The target is the translation repressor RelE from Candidatus Paracaedibacter acanthamoebae.

Target sequence: MGLSKNWTLIFSPKVEREFKKLDRPIQGRLFSFFDKLVQEPDPKVHGKPLKGQLSSFWSYRIGDYRVICRLEEDKMTIVALKVGHRKDVYDFIP

Starting minibinder sequence: GLASLSTADGLRLMRRIRREHRRQSRIIRRYLRENPDDEDDAETGELLIQGMTDLFQDEMAAVREAIAAQ

Here is the predicted structure of the unmutated complex.
Amino acid sequence: MGLSKNWTLIFSPKVEREFKKLDRPIQGRLFSFFDKLVQEPDPKVHGKPLKGQLSSFWSYRIGDYRVICRLEEDKMTIVALKVGHRKDVYDFIP
Amino acid sequence: GLASLSTADGLRLMRRIRREHRRQSRIIRRYLRENPDDEDDAETGELLIQGMTDLFQDEMAAVREAIAAQ
């Protein structure tokens, strides 16, 4: 009988490749964040869901980085879908 | 990693995957249109579109390999 629960983190193949291209300190920060996140009873407390029909998708902010995940609660699984840096998303700010 | 698929079954699966990708893209883009004043939501939506497109491409490649393994 196991009432202690850990979430499983899965990187998509593309995210894994993108993660490896980041500077080592950034890799460490993201890894440390998610290592702690999967140990939380409820990882939702550290993220922001998208609205409406997209509510299974969650955004986590780690410094200037954002990671988009799909939370599969019935499987206690967090699927990382994309890693982004805020400057990489905004090419122009007037 | 998929077991082999008949050509007919593989083509049907690819059509389903493509239809679902188009459906999800429409939902995400509608979300972006309906929330133009929220910069965080726009950034999140664009990243999600990129991620879902990446998954779609990976799924299509996997099906093509399963057909070829037939």

All structures and binding effects described here are computed, not measured, and may be mistaken.

Round 1 made the replacement Leu55Phe in the binder's second helix, where the leucine only grazed the target's Arg70 and Leu81. The variant was predicted to be a weaker binder than the starting design, which remained the baseline. It could not be placed reliably on the target, perhaps because a rigid aromatic ring needed more room than this edge of the interface offered.

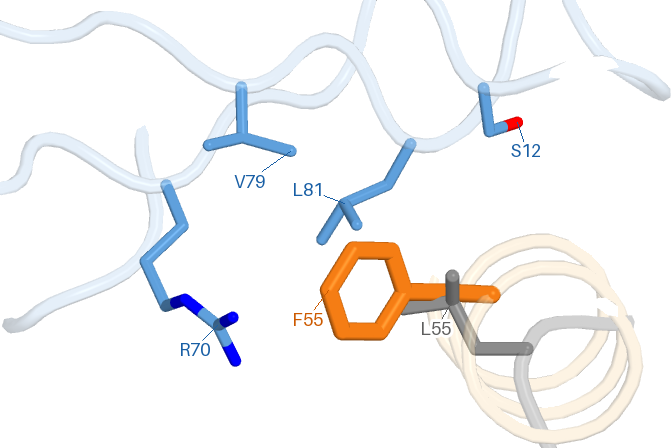
Leu55Phe near the target's Arg70 and Leu81, with the old side chain gray, the new one orange and target residues blue. Only one of the repeated predictions is pictured each time, with dashes for its possible hydrogen bonds; a bond that most other predictions lack is treated as absent in the text.

Round 2 combined Asn35Asp/Leu48Phe/Leu55Glu. Asn35 had no lasting partner, Leu48 lay against the target's Phe57 and Ile68, and Leu55 was peripheral. The combination was predicted to impair binding severely, and its position on the target became uncertain. Crowding at 48 or a charge beside the target's Leu81 could have contributed, but the effects could not be separated.

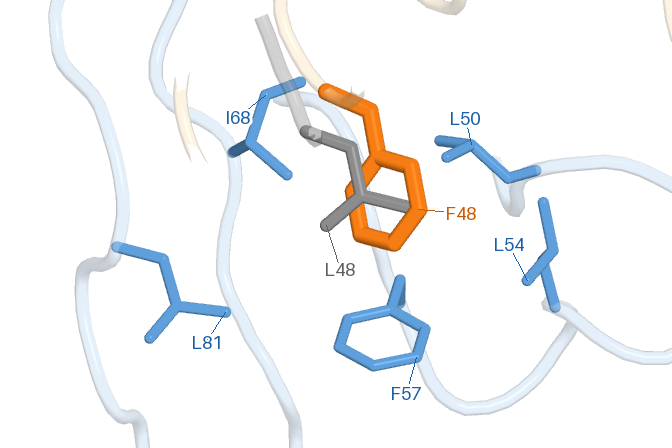
Leu48Phe among the target's Leu50, Leu54, Phe57 and Ile68.

Round 3 introduced Gln24Arg/Thr44Phe/Leu47Tyr. Gln24 brushed the target's Phe57, while Thr44 touched its Leu50 and Ile68 and hydrogen-bonded to Arg66. Leu47 nestled among the target's Arg66, Ile68, Lys82, Gly84 and Val89. This design underperformed badly in silico and gave no dependable complex. Two large rings in the middle of the contact face may have held the helix away from the target.

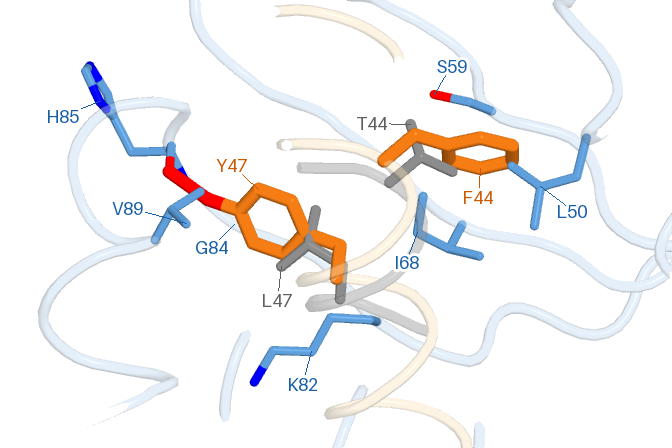
Thr44Phe and Leu47Tyr near the target's Leu50, Ser59, Ile68 and Lys82.

Round 4 tested Asp54Lys. The binder's aspartate formed salt bridges with the target's Lys14 and Lys82, although it also sat near the like-charged Glu18. A much weaker binder was expected, with no well-defined binding mode. Reversing the charge probably turned attraction to the two lysines into repulsion, which Glu18 could not offset.

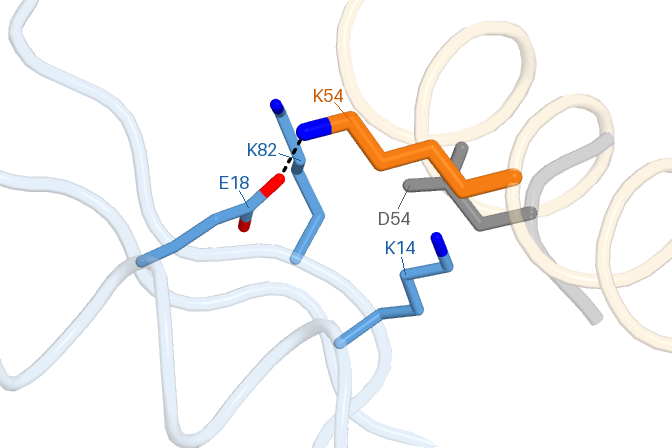
Asp54Lys beside the target's Lys14, Glu18 and Lys82.

In round 5, Tyr31Thr/Leu47Ala/Leu48Phe altered the two central leucines and a first-helix tyrosine that rested against the target's Lys51 and Leu54. The set was predicted to impair binding greatly, and no convincing arrangement of the chains emerged. Shortening residues 31 and 47 while enlarging 48 plausibly spoiled the fit in several places at once.

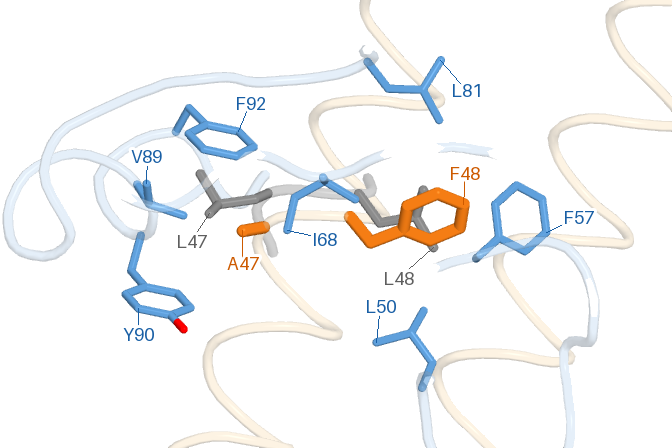
Leu47Ala and Leu48Phe near the target's Leu50, Phe57, Ile68 and Val89.

Round 6 tried Tyr31Glu/Leu47Gln/Leu55His, again changing the tyrosine on the target's Leu54, the leucine on its Ile68 and the leucine near its Leu81. The variant underperformed the baseline by a wide margin in silico, and its docking was unresolved. All three new side chains were more polar, so lost hydrophobic contact was a reasonable explanation, though no single replacement could be blamed.

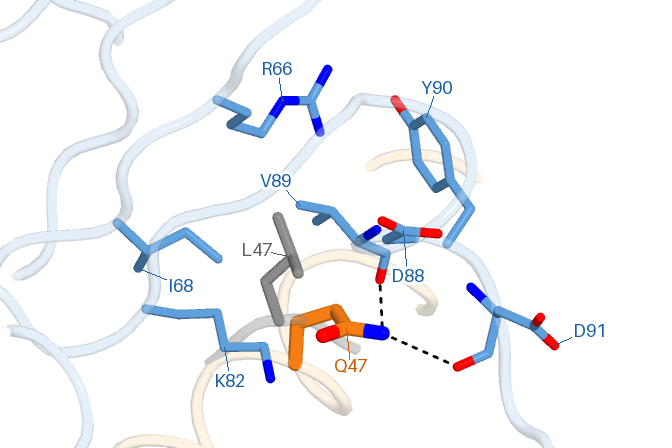
Leu47Gln near the target's Arg66, Ile68, Lys82 and Val89.

Round 7 made Met52Ala, trimming a binder side chain that leaned on the target's Phe57. This was expected to give a far weaker binder, and the complex could no longer be modelled with confidence. Alanine suits a helix well, so the likelier cause was the loss of methionine's long, flexible cover over the aromatic ring.

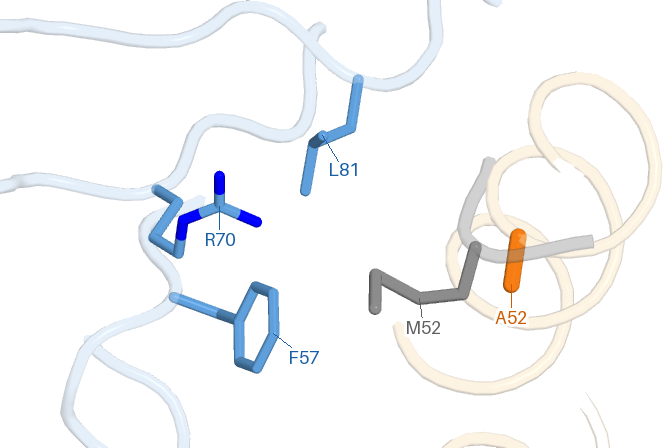
Met52Ala near the target's Phe57, Arg70 and Leu81.

Round 8 returned to the aspartate bridging the target's Lys14 and Lys82, with Asp54Asn. Predicted binding was essentially unchanged, and the baseline was retained. The asparagine still touched Lys14 and now hydrogen-bonded to the target's Glu18, while the binder's Gln50 gained a hydrogen bond to Lys82. These bonds and the relief of repulsion from Glu18 apparently made up for the salt bridges. Position 54 thus tolerated a neutral side chain, though not lysine.

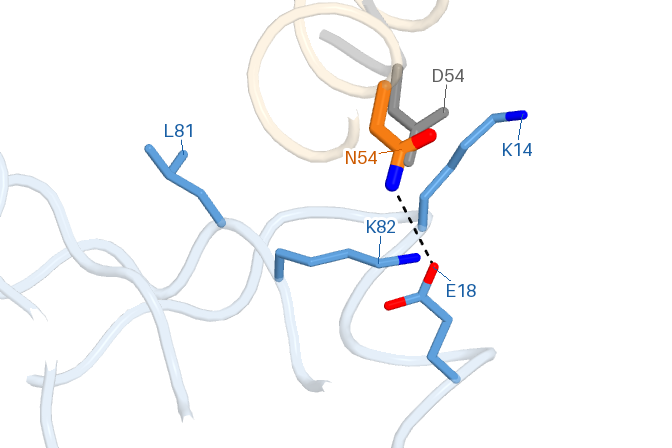
Asp54Asn beside the target's Lys14, Glu18 and Lys82.

Round 9 tested Leu55Ile at the position that skimmed the target's Arg70 and Leu81. It performed about as well as the baseline in silico and was not kept. Isoleucine made only slight contact with Leu81, and the binder's Tyr31 picked up the target's Leu50. An aliphatic residue of the same size seemed to fit where phenylalanine had not.

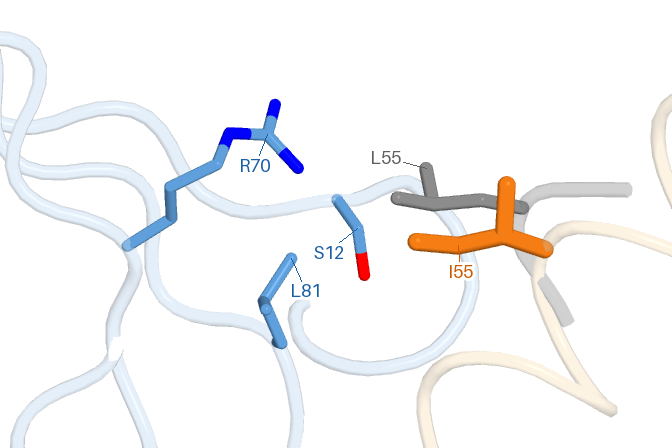
Leu55Ile near the target's Ser12, Arg70 and Leu81.

In round 10, Thr44Asp replaced the threonine that touched the target's Leu50 and Ile68 and hydrogen-bonded to its Arg66. The replacement was predicted to improve binding, and the variant became the baseline. Aspartate kept both nonpolar contacts, hydrogen-bonded to the target's Ser59 and formed salt bridges with its Arg61 and Arg66. The binder's Leu48 also gained contact with the target's Leu50 and Leu54. A compact carboxylate probably satisfied the arginines without disturbing the neighboring packing.

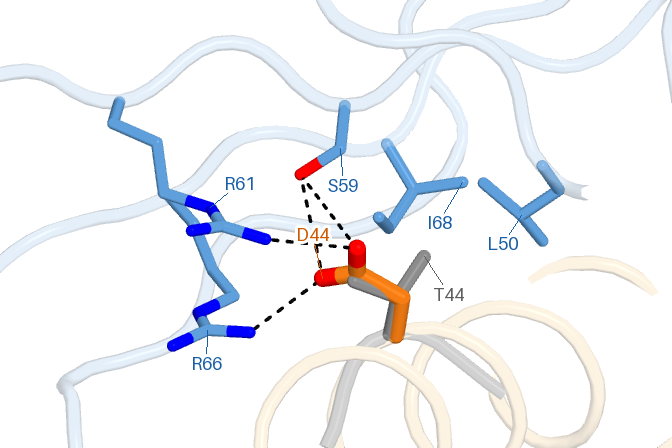
Thr44Asp among the target's Leu50, Ser59, Arg61, Arg66 and Ile68.

Round 11 made Gln50Glu, where the glutamine lay along the target's Lys82. It left predicted binding about level and was set aside. Glutamate added a salt bridge to Lys82, but the binder's Ile27 lost touch with the target's Leu54. The ion pair may have been worth little because the binder's Asp54 already engaged that lysine.

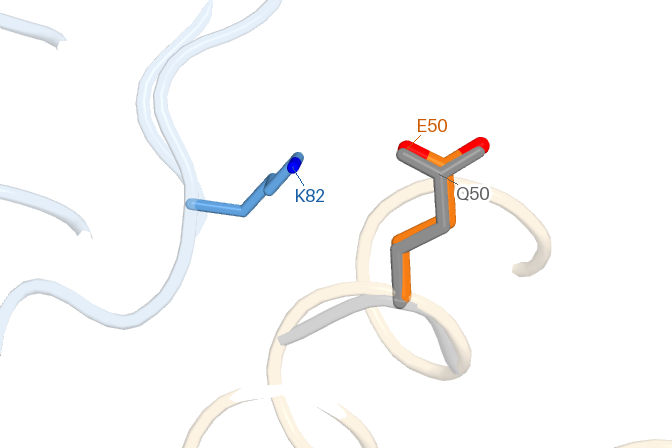
Gln50Glu beside the target's Lys82.

Round 12 tried Tyr31Phe on the ring that rested against the target's Lys51 and Leu54. The variant was expected to bind about as strongly as the baseline, which stayed in place. Phenylalanine preserved both contacts, suggesting that the ring did the work and the hydroxyl was dispensable.

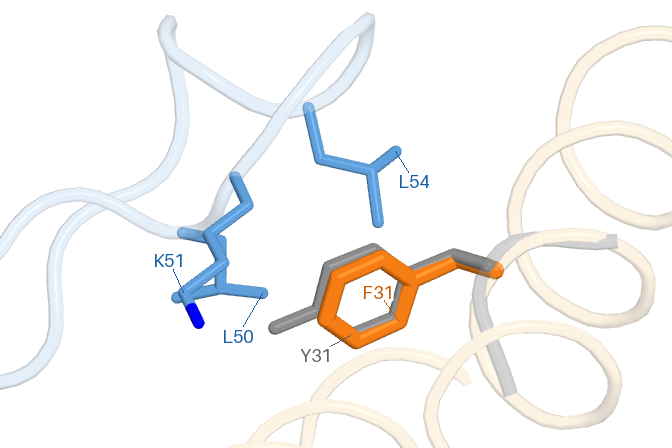
Tyr31Phe near the target's Leu50, Lys51 and Leu54.

Round 13 introduced Ile49Met at a second-helix position with no persistent target contact. The design outperformed the baseline in silico and took its place. Methionine found no steady partner on the target either, so the contacts did not explain the gain. It may have favored the helix more than the beta-branched isoleucine did.

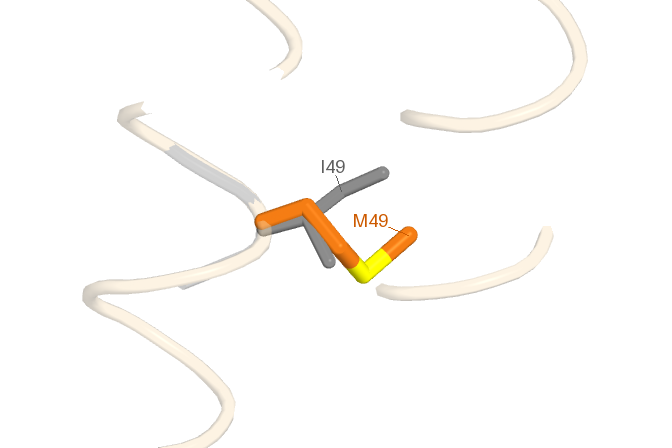
Ile49Met, with no target residue close enough to be drawn.

Round 14 combined Ile27Leu/Leu47Asp/Gly51Trp. Ile27 touched the target's Leu54, Leu47 sat among its Arg66, Ile68, Lys82 and Gly84, and Gly51 lightly met its Leu81 and Lys82. Binding was predicted to be strongly impaired, with no trustworthy placement of the binder. Tryptophan may have been too bulky for the glycine's place, and aspartate may have suited the surface of Ile68 poorly despite the positive charges nearby.

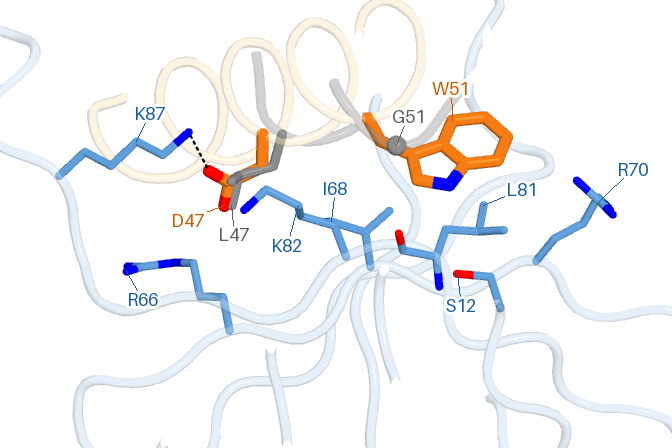
Leu47Asp and Gly51Trp near the target's Arg66, Ile68, Leu81 and Lys82.

Round 15 tested Asn35Gln/Asp41Glu/Gln57Asn. Asn35 just reached the target's Lys51, Asp41 formed salt bridges with its Lys48 and Lys51, and the binder's Gln57 had no regular partner. The result was comparable to the baseline in silico and was not adopted. Glu41 lay against Lys51 and kept only that salt bridge, while Gln35 and Asn57 made no lasting contact. The retained negative charge may have been enough.

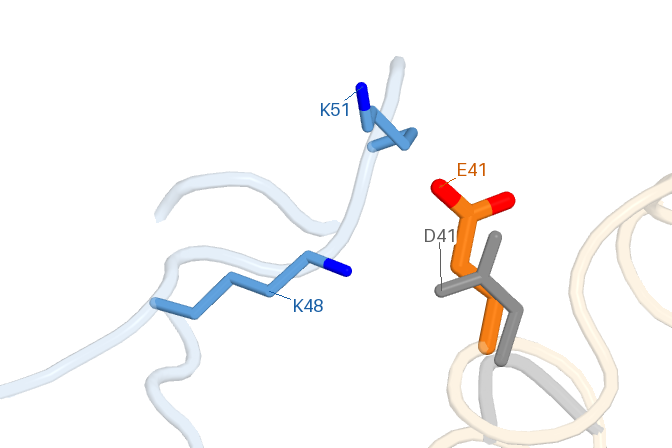
Asp41Glu beside the target's Lys48 and Lys51.

In round 16, Gly1Ser/Arg30Gln/Pro36Ala changed the binder's N terminus, first helix and connecting loop, all at positions without steady target contact. The variant was expected to be a stronger binder and became the baseline. The new residues also stayed clear of the target, leaving the gain unexplained by contacts. Removing a positive charge or relaxing the loop might have helped, but neither was tested alone.

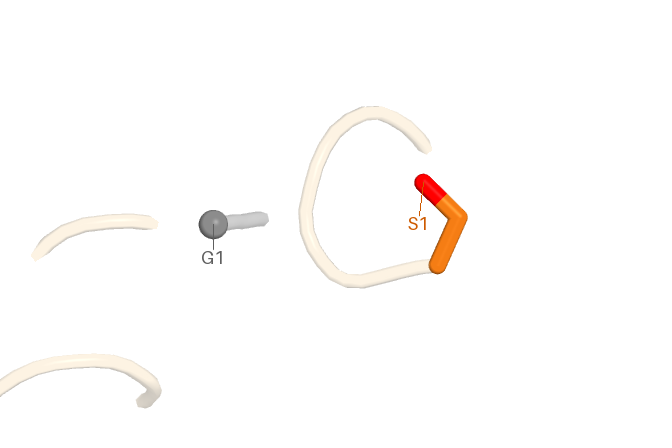
Gly1Ser, with the old binder laid onto the new pose and no target residue close enough to be drawn.

Round 17 made Ile27Val/Leu48Phe/Asp54Glu. Ile27 touched the target's Gln53 and Leu54, Leu48 met its Leu50, Leu54, Phe57 and Ile68, and Asp54 bridged its Lys14 and Lys82. A much weaker binder was predicted, and the baseline stood. Val27 and Phe48 kept the same partners, but Glu54 lost the salt bridge to Lys14 and remained near Glu18. Elsewhere, the binder's Ile28, Met52 and Asp58 came away from the target's Leu54, Phe57 and Pro13, respectively, although Asp41 gained packing against Lys51 and Asp44 a salt bridge to Arg61. The larger residue at 48 may have displaced its neighbors, but it was never tested alone.

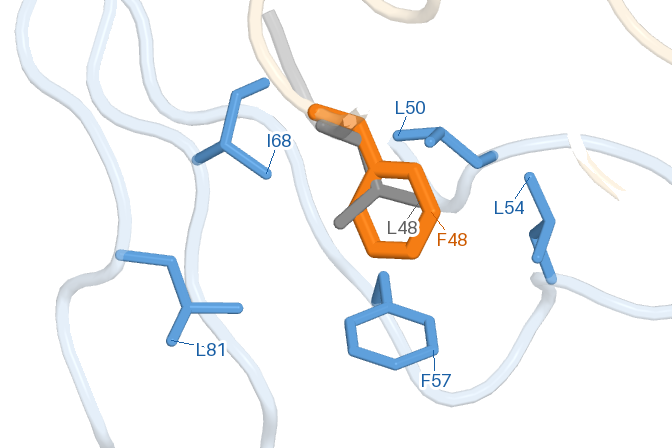
Leu48Phe among the target's Leu50, Leu54, Phe57 and Ile68.

The best design was the baseline from round 16, carrying Gly1Ser/Arg30Gln/Pro36Ala/Thr44Asp/Ile49Met. It far outperformed the starting design in silico, and its interface was modelled with confidence.

Final sequence: SLASLSTADGLRLMRRIRREHRRQSRIIRQYLRENADDEDDAEDGELLMQGMTDLFQDEMAAVREAIAAQ

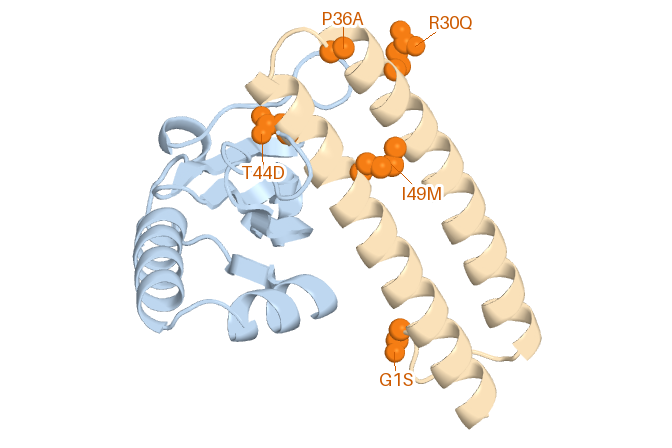
The final complex, with the target pale blue, the binder pale orange and the side chains that differ from the start as orange spheres.

The predictions favored a binder that covered the target's Leu50, Leu54, Phe57 and Ile68 with closely fitting hydrophobic side chains. Leu47 and Leu48 formed the center, Met52 covered Phe57, and Ile27, Ile28 and either tyrosine or phenylalanine at 31 lay over Leu54. Leucine or isoleucine suited the edge at 55.

Around this patch, the predictions favored acidic residues facing the target's positive charges. The binder's Asp40 and Glu43 paired with Arg66, Asp41 with Lys48 and Lys51, and Asp58 with Arg17. Aspartate at 44, reaching Ser59 and Arg66, gave the only gain traced to a single interface replacement. Position 54 accepted aspartate or asparagine, and an extra charge at 50 added nothing evident. Positions outside the interface, including 49, also offered predicted gains.

The predictions argued against lysine at 54, alanine at 52 and phenylalanine at 55. Less certainly, since these appeared only in combinations, they disfavored replacing Leu47, giving up the ring at 31, and putting bulky aromatic residues at 44, 48 or 51.